Client: How does a binder cover a site that combines greasy side chains, strand edges needing hydrogen bonds, and a patch of aspartates and histidines? My target is a putative bacterial DNase.

Target sequence: MLYCRIVPPMTGKAIHVMCVHLGLREAHRQAQLAMLAEWVNELPDGEPVLVAGDFNDWRQKTNHPLKVQAGLDEIFTRAHGRPARTFPVQFPLLRLDRIYVKNASASAPTALPLRTWRHLSDHAPLSAEIHL

Starting minibinder, 66 residues: QILVTLKETPDEDGKATIIVLQIRDPNLPPLDPDAPNTVYLRVDPGKESRARSRIKGVESRTIPLQ

Predicted structure:
């Protein structure tokens, strides 16, 4: 995973960003989720956290552990009741890509138009606005 | 306000997972008027991950998940 700490000049309050690509086996993913939750829980209280990437979570077993263990909310599930369908890009069936927030809110979660993007990636891109 | 885009894209060496953060705060003007306040995080399978920024106050590191 790639971790990034951003301190905007005006607020001085850090924003924590994690970019992940999880493994293909369920047991491996569950171990990776436990480590991710530990990293998030060691961050300073009240500071915004954004976790995003390919979770390979076709069995949909990621949201509950991350919520309970780390207080992370998956933004498409919160807005729409289910994660976005992102794979394959030509006809999205699987819900593999996720965006999670803690100590922040999100609006306008969107899976980007397939006609423009499907030659460029195997997954439908996701976007949202994050409000601190 | 941060606009977040999450994508995967083909690359010379494989597929990459990319987060693009555009920091849109009316009280935070761009450091460079020709460049948006943008941070890129890139994770490539089997390679060292990378972050790029056009703003100050960004630190990054790779953390192995095993």
């Amino acid at each position: 995973m790639l971790y990034c700490r951003i301190v905007p000049p005006m607020t001085g309050k850090a924003i924590h960003v994690m970019c992940v690509h999880l493994g293909l086996r369920e047991a491996h993913r569950q171990a990776q989720l436990a480590m991710l939750a530990e990293w998030v829980n060691e961050l300073p209280d009240g500071e915004p956290v954004l976790v995003a990437g390919d979770f390979n979570d076709w069995r949909q077993k990621t949201n509950h552990p991350l919520k309970v263990q780390a207080g992370l909310d998956e933004i498409f599930t919160r807005a729409h009741g289910r994660p976005a369908r992102t794979f394959p890009v030509q006809f999205p069936l699987l819900r593999l890509d996720r965006i999670y927030v803690k100590n922040a809110s999100a609006s306008a979660p969107t899976a980007l138009p397939l006609r423009t993007w499907r030659h460029l990636s195997d997954h439908a891109p996701l976007s949202a606005e994050i409000h601190l | 306000q941060i606009l977040v885009t999450l994508k995967e894209t083909p690359d010379e060496d494989g597929k990459a997972t990319i987060i693009v953060l555009q920091i849109r705060d009316p009280n935070l003007p761009p450091l460079d008027p020709d460049a948006p306040n943008t941070v890129y995080l890139r994770v490539d399978p089997g390679k060292e991950s990378r972050a790029r920024s056009r703003i100050k106050g960004v630190e990054s590191r790779t953390i192995p998940l095993q």

Consultant: It starts by pairing its first and fourth strands with target strands and laying hydrophobic side chains between them. All structures and binding changes here come from computational prediction, not laboratory measurement.

Client: Each step builds on the best design so far. What do E8N in strand 1 and R42Y in strand 3 do?

Consultant: They are predicted to be neutral and are not kept. Binder Glu8 sits near the like charges of target Asp54 and Asp97. Asn8 removes that charge and hydrogen-bonds to Asp97, yet the pair brings no net gain. Binder position 42 only grazes target Leu2 either way.

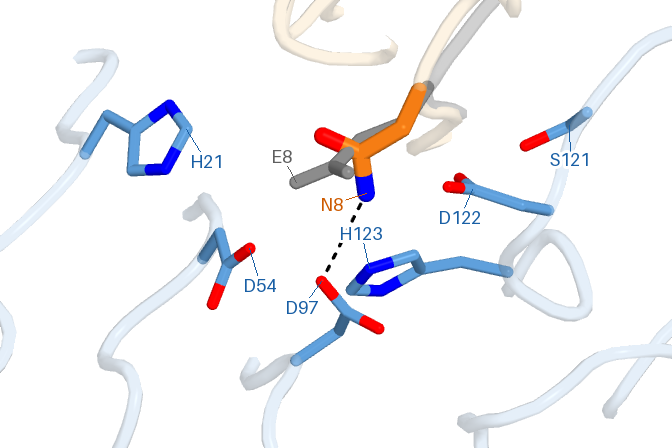
E8N near target Asp54, Asp97 and His123, with the old side chain gray, the new one orange and target residues blue. The close-ups each come from a single predicted structure, whose polar contacts are dashed; the description keeps to bonds found in a majority of the models.

Client: What about L6W in strand 1 with G57E in a loop?

Consultant: Computed binding goes down sharply, so both are dropped. Binder Leu6 nestles against target Ala52, Gly53, Ile99 and Leu126, while Gly57 makes a backbone hydrogen bond with target Val7. The variant cannot be placed reliably. Tryptophan may be too bulky there, though losing glycine's flexibility could also matter.

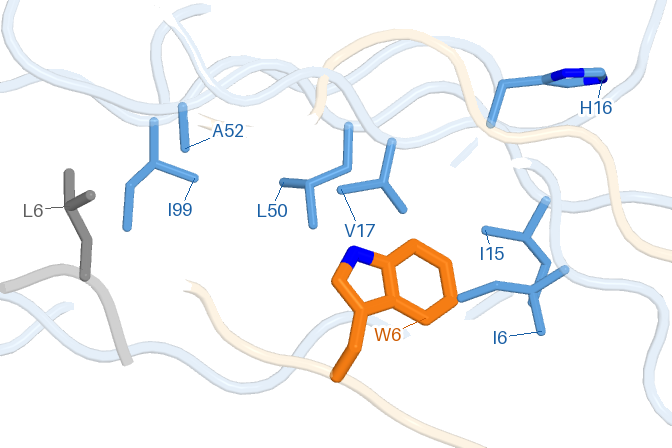
L6W laid onto the earlier pose, near target Leu50, Ala52 and Ile99.

Client: And L41I in strand 3 with E59D in strand 4?

Consultant: Computed binding holds level, and neither is retained. Like leucine, binder Ile41 touches target Leu2, Cys4, Val17 and Cys19. Binder Asp59 keeps the bond to target Arg5, which uses only backbone atoms.

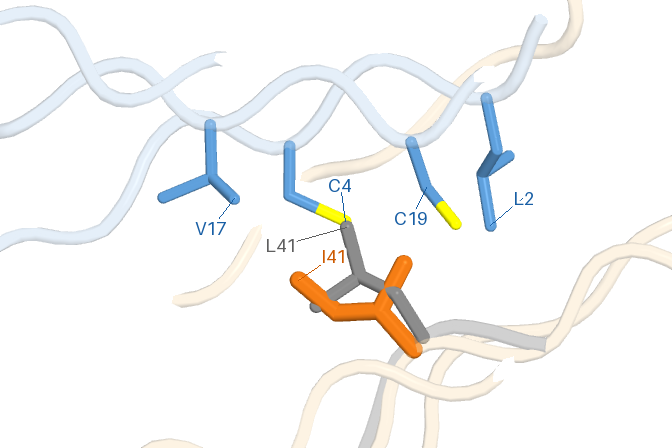
L41I among target Leu2, Cys4, Val17 and Cys19.

Client: What happens with E8W and the loop mutation R24G?

Consultant: They are predicted to improve binding, and both carry forward. Binder position 8 leaves the acidic patch, and its new ring lies against target Ile6 and Pro8, plausibly a good hydrophobic match. Position 24 has no lasting contact before or after, but its contribution cannot be separated.

The pose changes too. Binder strand 2 now pairs with target Ala128, Ile130 and Leu132, taking over that edge from strand 1.

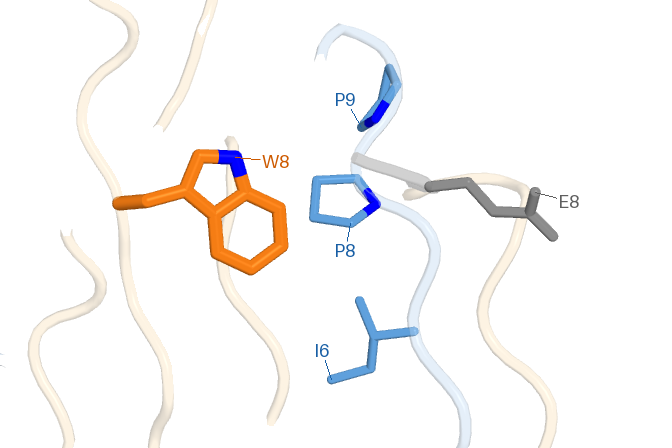
E8W near target Ile6, Pro8 and Pro9, with the old binder laid onto the new pose.

Client: From there, how do I2Q and V4K in strand 1 fare?

Consultant: They are predicted to destabilize the complex and are discarded. Binder Ile2 rests on target Cys19, His21 and Asp54, and binder Val4 on target Cys19 and Ala52. Neither replacement holds a contact, and the pose shifts. These polar side chains probably favor water over that surface.

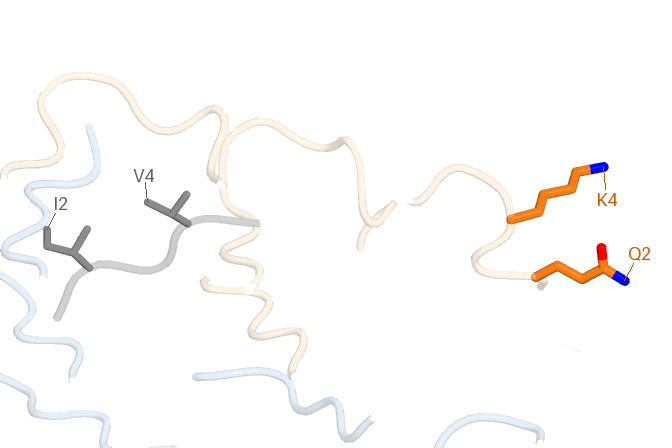
I2Q and V4K, with the old binder laid onto the new pose.

Client: What about V39W in strand 3 and V58I in strand 4?

Consultant: Computed binding goes down, so the valines stay. Both touch target Ile6. Their replacements keep that contact, with Trp39 adding target Pro8 and Ile58 adding target Cys4. However, the pose shifts and binder Leu6 loses target Val17, so the added bulk may disturb packing elsewhere.

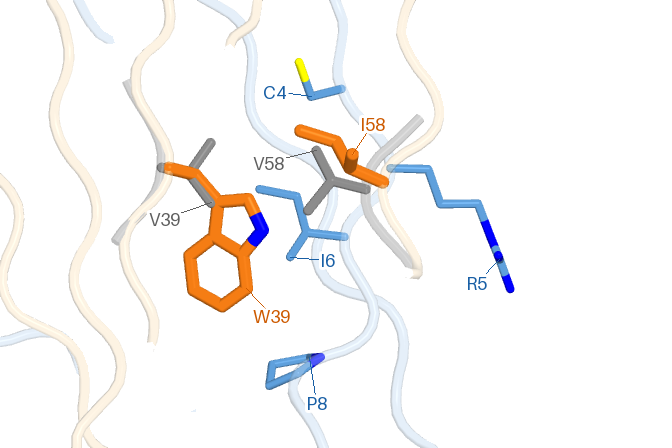
V58I and V39W beside target Cys4, Ile6 and Pro8.

Client: And L41F with I63L in strand 4?

Consultant: This step is predicted to be strongly deleterious and is rejected. Binder Phe41 keeps the same neighbors, and Leu63 still meets target Met1, Tyr3 and Trp39. Elsewhere, binder Ile2 loses target Cys19, and binder Pro64 replaces Arg61 against target Trp39. These contacts do not readily explain so large a drop.

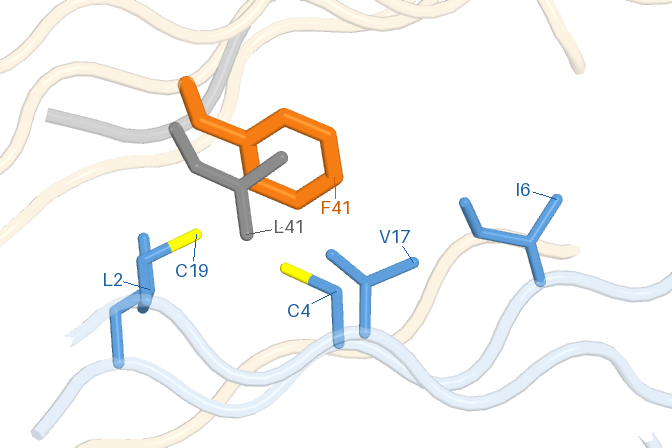
L41F among target Leu2, Cys4, Val17 and Cys19.

Client: What does I2L do alongside T17I in strand 2?

Consultant: Together they are predicted to impair binding severely, and neither is kept. In a different pose, binder Leu2 moves to target Ile15 and Ile130. Binder Ile17 takes its place on target Cys19, His21 and Asp54, giving up the backbone bond to target Leu132. A greasier position 17 may encourage a competing strand arrangement.

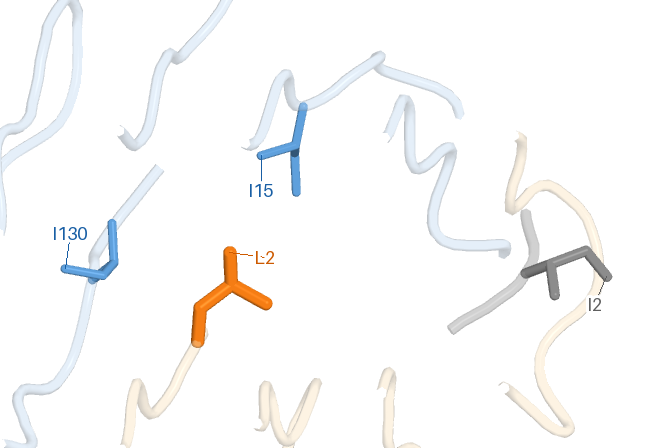
I2L near target Ile15 and Ile130, with the old binder laid onto the new pose.

Client: How about T9A in a loop and V20D in strand 2?

Consultant: Computed binding falls steeply, so both are set aside. Binder position 9 has no persistent contact either way. Binder Val20 only brushes target Ser127, Ala128 and Glu129, and Asp20 the first two, so contacts explain little. Aspartate's poor fit in strands, or its charge near Glu129, might be responsible.

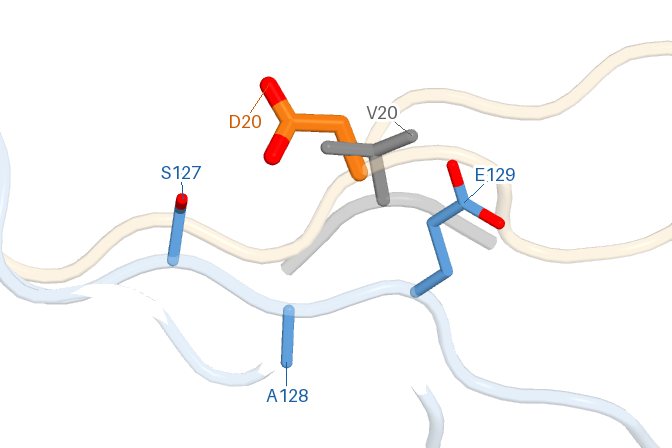
V20D beside target Ser127, Ala128 and Glu129.

Client: And I19K in strand 2 with L41H?

Consultant: They are predicted to destabilize the complex greatly and are dropped. Binder Ile19 pairs with the backbone of target Ile130 and leans on target Leu132, while Leu41 occupies its hydrophobic patch. No dependable pose emerges for the variant. Putting charged or polar groups on these nonpolar surfaces is probably costly.

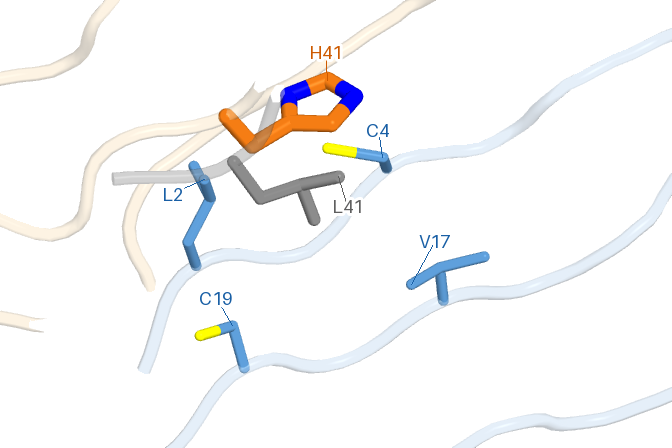
L41H with target Leu2, Cys4, Val17 and Cys19.

Client: What about I19V with V58W?

Consultant: The pair is predicted to be neutral, leaving the best design so far unchanged. Binder Trp58 stays on target Ile6. As the pose shifts, Val19 loses the backbone bond to target Ile130, while binder Gly14 gains one with target Leu132, perhaps compensating.

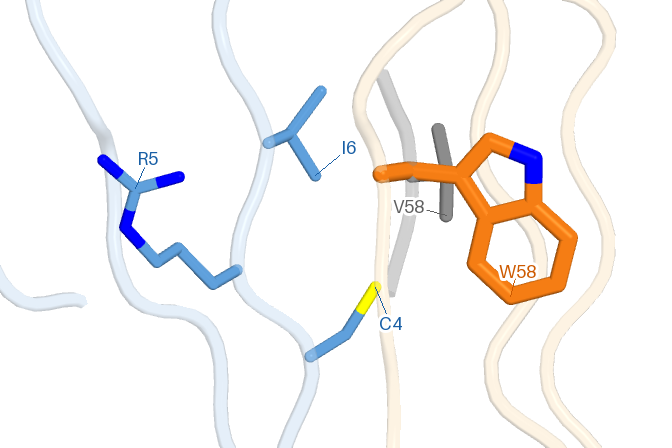
V58W beside target Cys4, Arg5 and Ile6.

Client: And T17H with L65A, near the binder's C terminus?

Consultant: Computed binding drops a long way, and neither carries forward. Binder Leu65 lies against target Met1, Gln32 and Met35, which the short alanine hardly reaches. In a changed pose, binder His17 meets target His21 instead of pairing with Leu132. Either loss could account for the result.

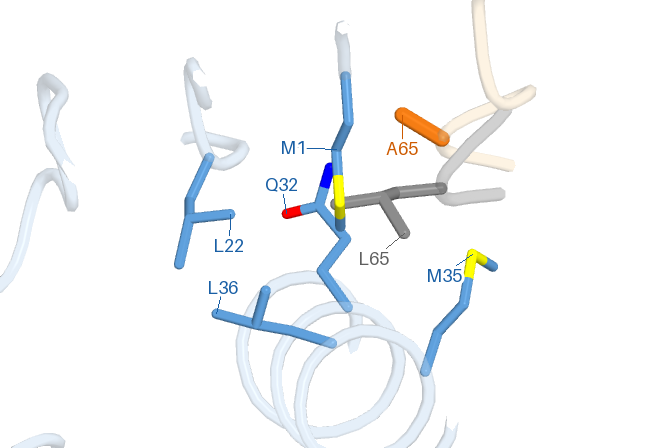
L65A near target Met1, Gln32 and Met35.

Client: What follows from L21P in strand 2 and R42A?

Consultant: Computed binding stays about the same, so they are not adopted. Binder Leu21 contacts target Leu50, Ala52 and Ile99 and pairs with Ala128. Proline, which cannot donate a backbone hydrogen bond, sits on target Trp117 in a shifted pose. Binder Leu6 picks up target Leu50, possibly offsetting the loss. Position 42 remains peripheral.

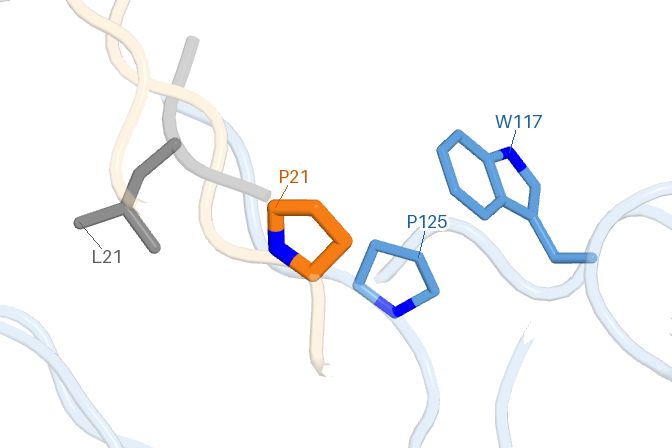
L21P near target Trp117 and Pro125, with the old binder laid onto the new pose.

Client: How about Q1S at the N terminus and V43L in strand 3?

Consultant: They are predicted to be beneficial, and both join the best design so far. Binder Val43 touches only target Cys19, whereas the longer Leu43 also reaches Met1, Val20 and His21. Position 1 makes no stable contact, so fuller packing by leucine is a plausible cause, though it is not isolated. The pose also shifts, bringing binder Leu6 onto target Leu50, and binder Trp8 and Gly14 to target Leu132.

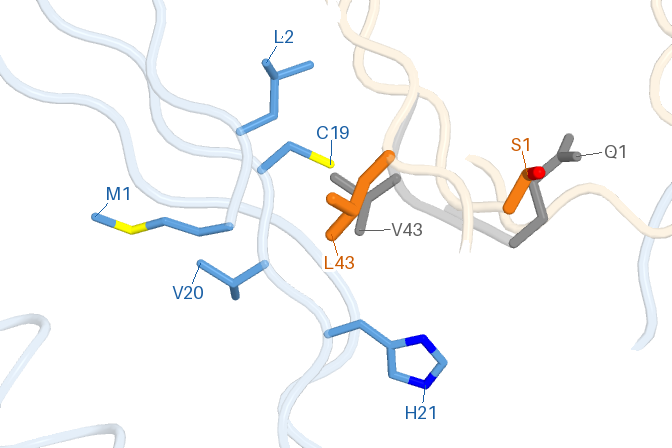
V43L and Q1S, with target Met1, Cys19, Val20 and His21.

Client: What do I18F and I23L, both in strand 2, do to that design?

Consultant: They are predicted to impair binding heavily and are rejected. Binder Ile18 sits against target Ile99, Ala128 and Ile130, with a backbone bond to Ala128. Phe18 loses all of this, suggesting that its ring does not fit. The pose shifts, position 23 moves from near target Leu120 onto Pro8, and binder Ile2 loses its packing.

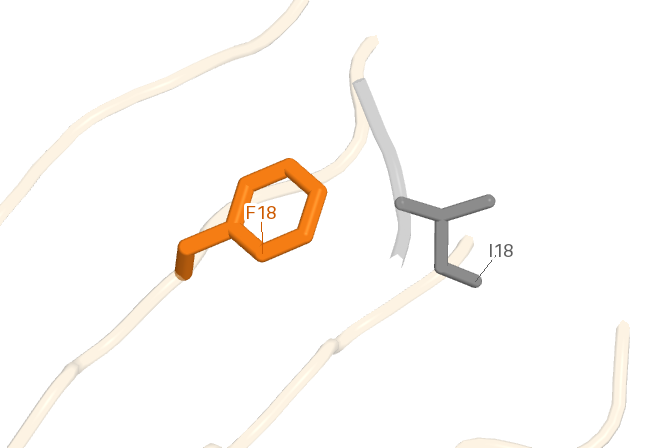
I18F, with the old binder laid onto the new pose.

Client: And L21Q with Q66F at the C terminus?

Consultant: The predicted effect is neutral, and neither is kept. Binder Gln21 retains target Pro125 but loses Trp117, while binder Gln22 gains a hydrogen bond to target Asp97. Position 66 merely skims the target helix from His28 to Met35 with either side chain.

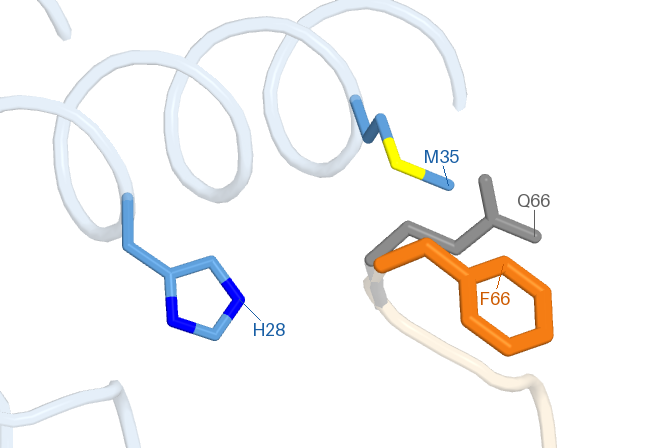
Q66F near target His28 and Met35.

Client: What about V39I with L65W?

Consultant: Computed binding goes down markedly, so both are discarded. Binder Ile39 still touches target Ile6. Binder Trp65 keeps target Met1 and Gln32 but trades Met35 for Val20 and Leu22. The large ring may suit this spot less well than leucine, although Ile39 could share the blame.

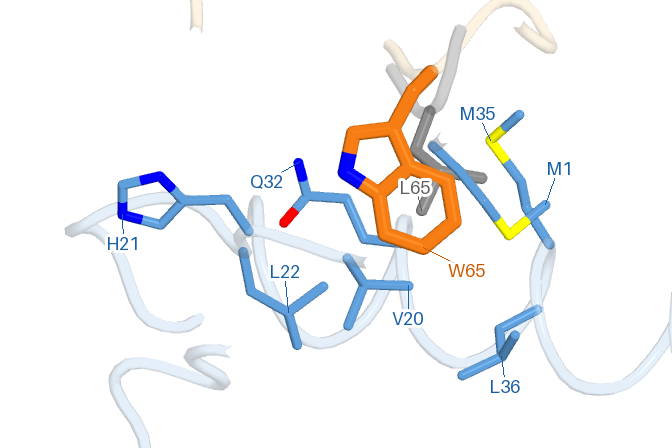
L65W among target Met1, Val20, Leu22, Gln32 and Met35.

Client: Which design is best overall?

Consultant: The one carrying Q1S, E8W, R24G and V43L, whose predicted binding is far better than the start's.

Its sequence: SILVTLKWTPDEDGKATIIVLQIGDPNLPPLDPDAPNTVYLRLDPGKESRARSRIKGVESRTIPLQ

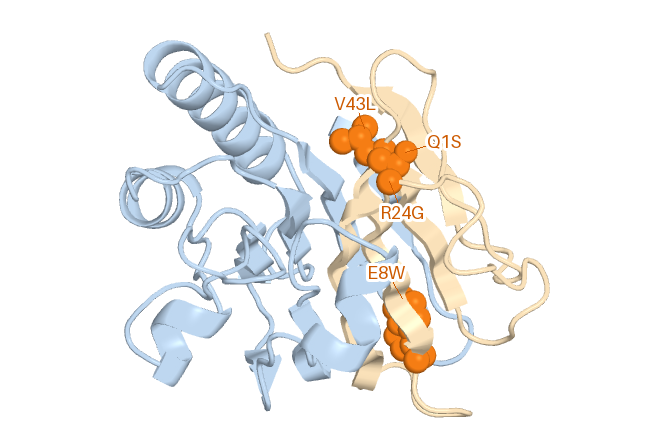
The whole final complex, with the target pale blue, the binder pale orange and side chains that differ from the start as orange spheres.

Client: So what does this target want from a binder?

Consultant: The predictions favor backbone pairing along two edges. Binder Gly57, Glu59, Arg61 and Ile63 pair with target Val7, Arg5, Tyr3 and Met1. Binder Gly14, Ala16, Ile18 and Val20 pair with target Leu132, Ile130, Ala128 and Leu126.

For packing, they favor aliphatic side chains on the binder: Ile2, Val4, Leu6, Ile18, Val39, Leu43, Ile63, Leu65, and leucine or isoleucine at 41. A large ring suits binder position 8, beside target Ile6 and Pro8, while uncharged, polar Gln22 hydrogen-bonds to target Asp54 and His123. Binder positions 21, 42 and 66 appear tolerant.

Because the mutations come in pairs, individual warnings are inferences. The predictions argue against charged or polar replacements at binder positions 2, 4, 19, 20 and 41, aromatic rings at 6, 18, 39, 41 and 65, trimming Leu65 to alanine, and putting isoleucine or histidine in place of Thr17.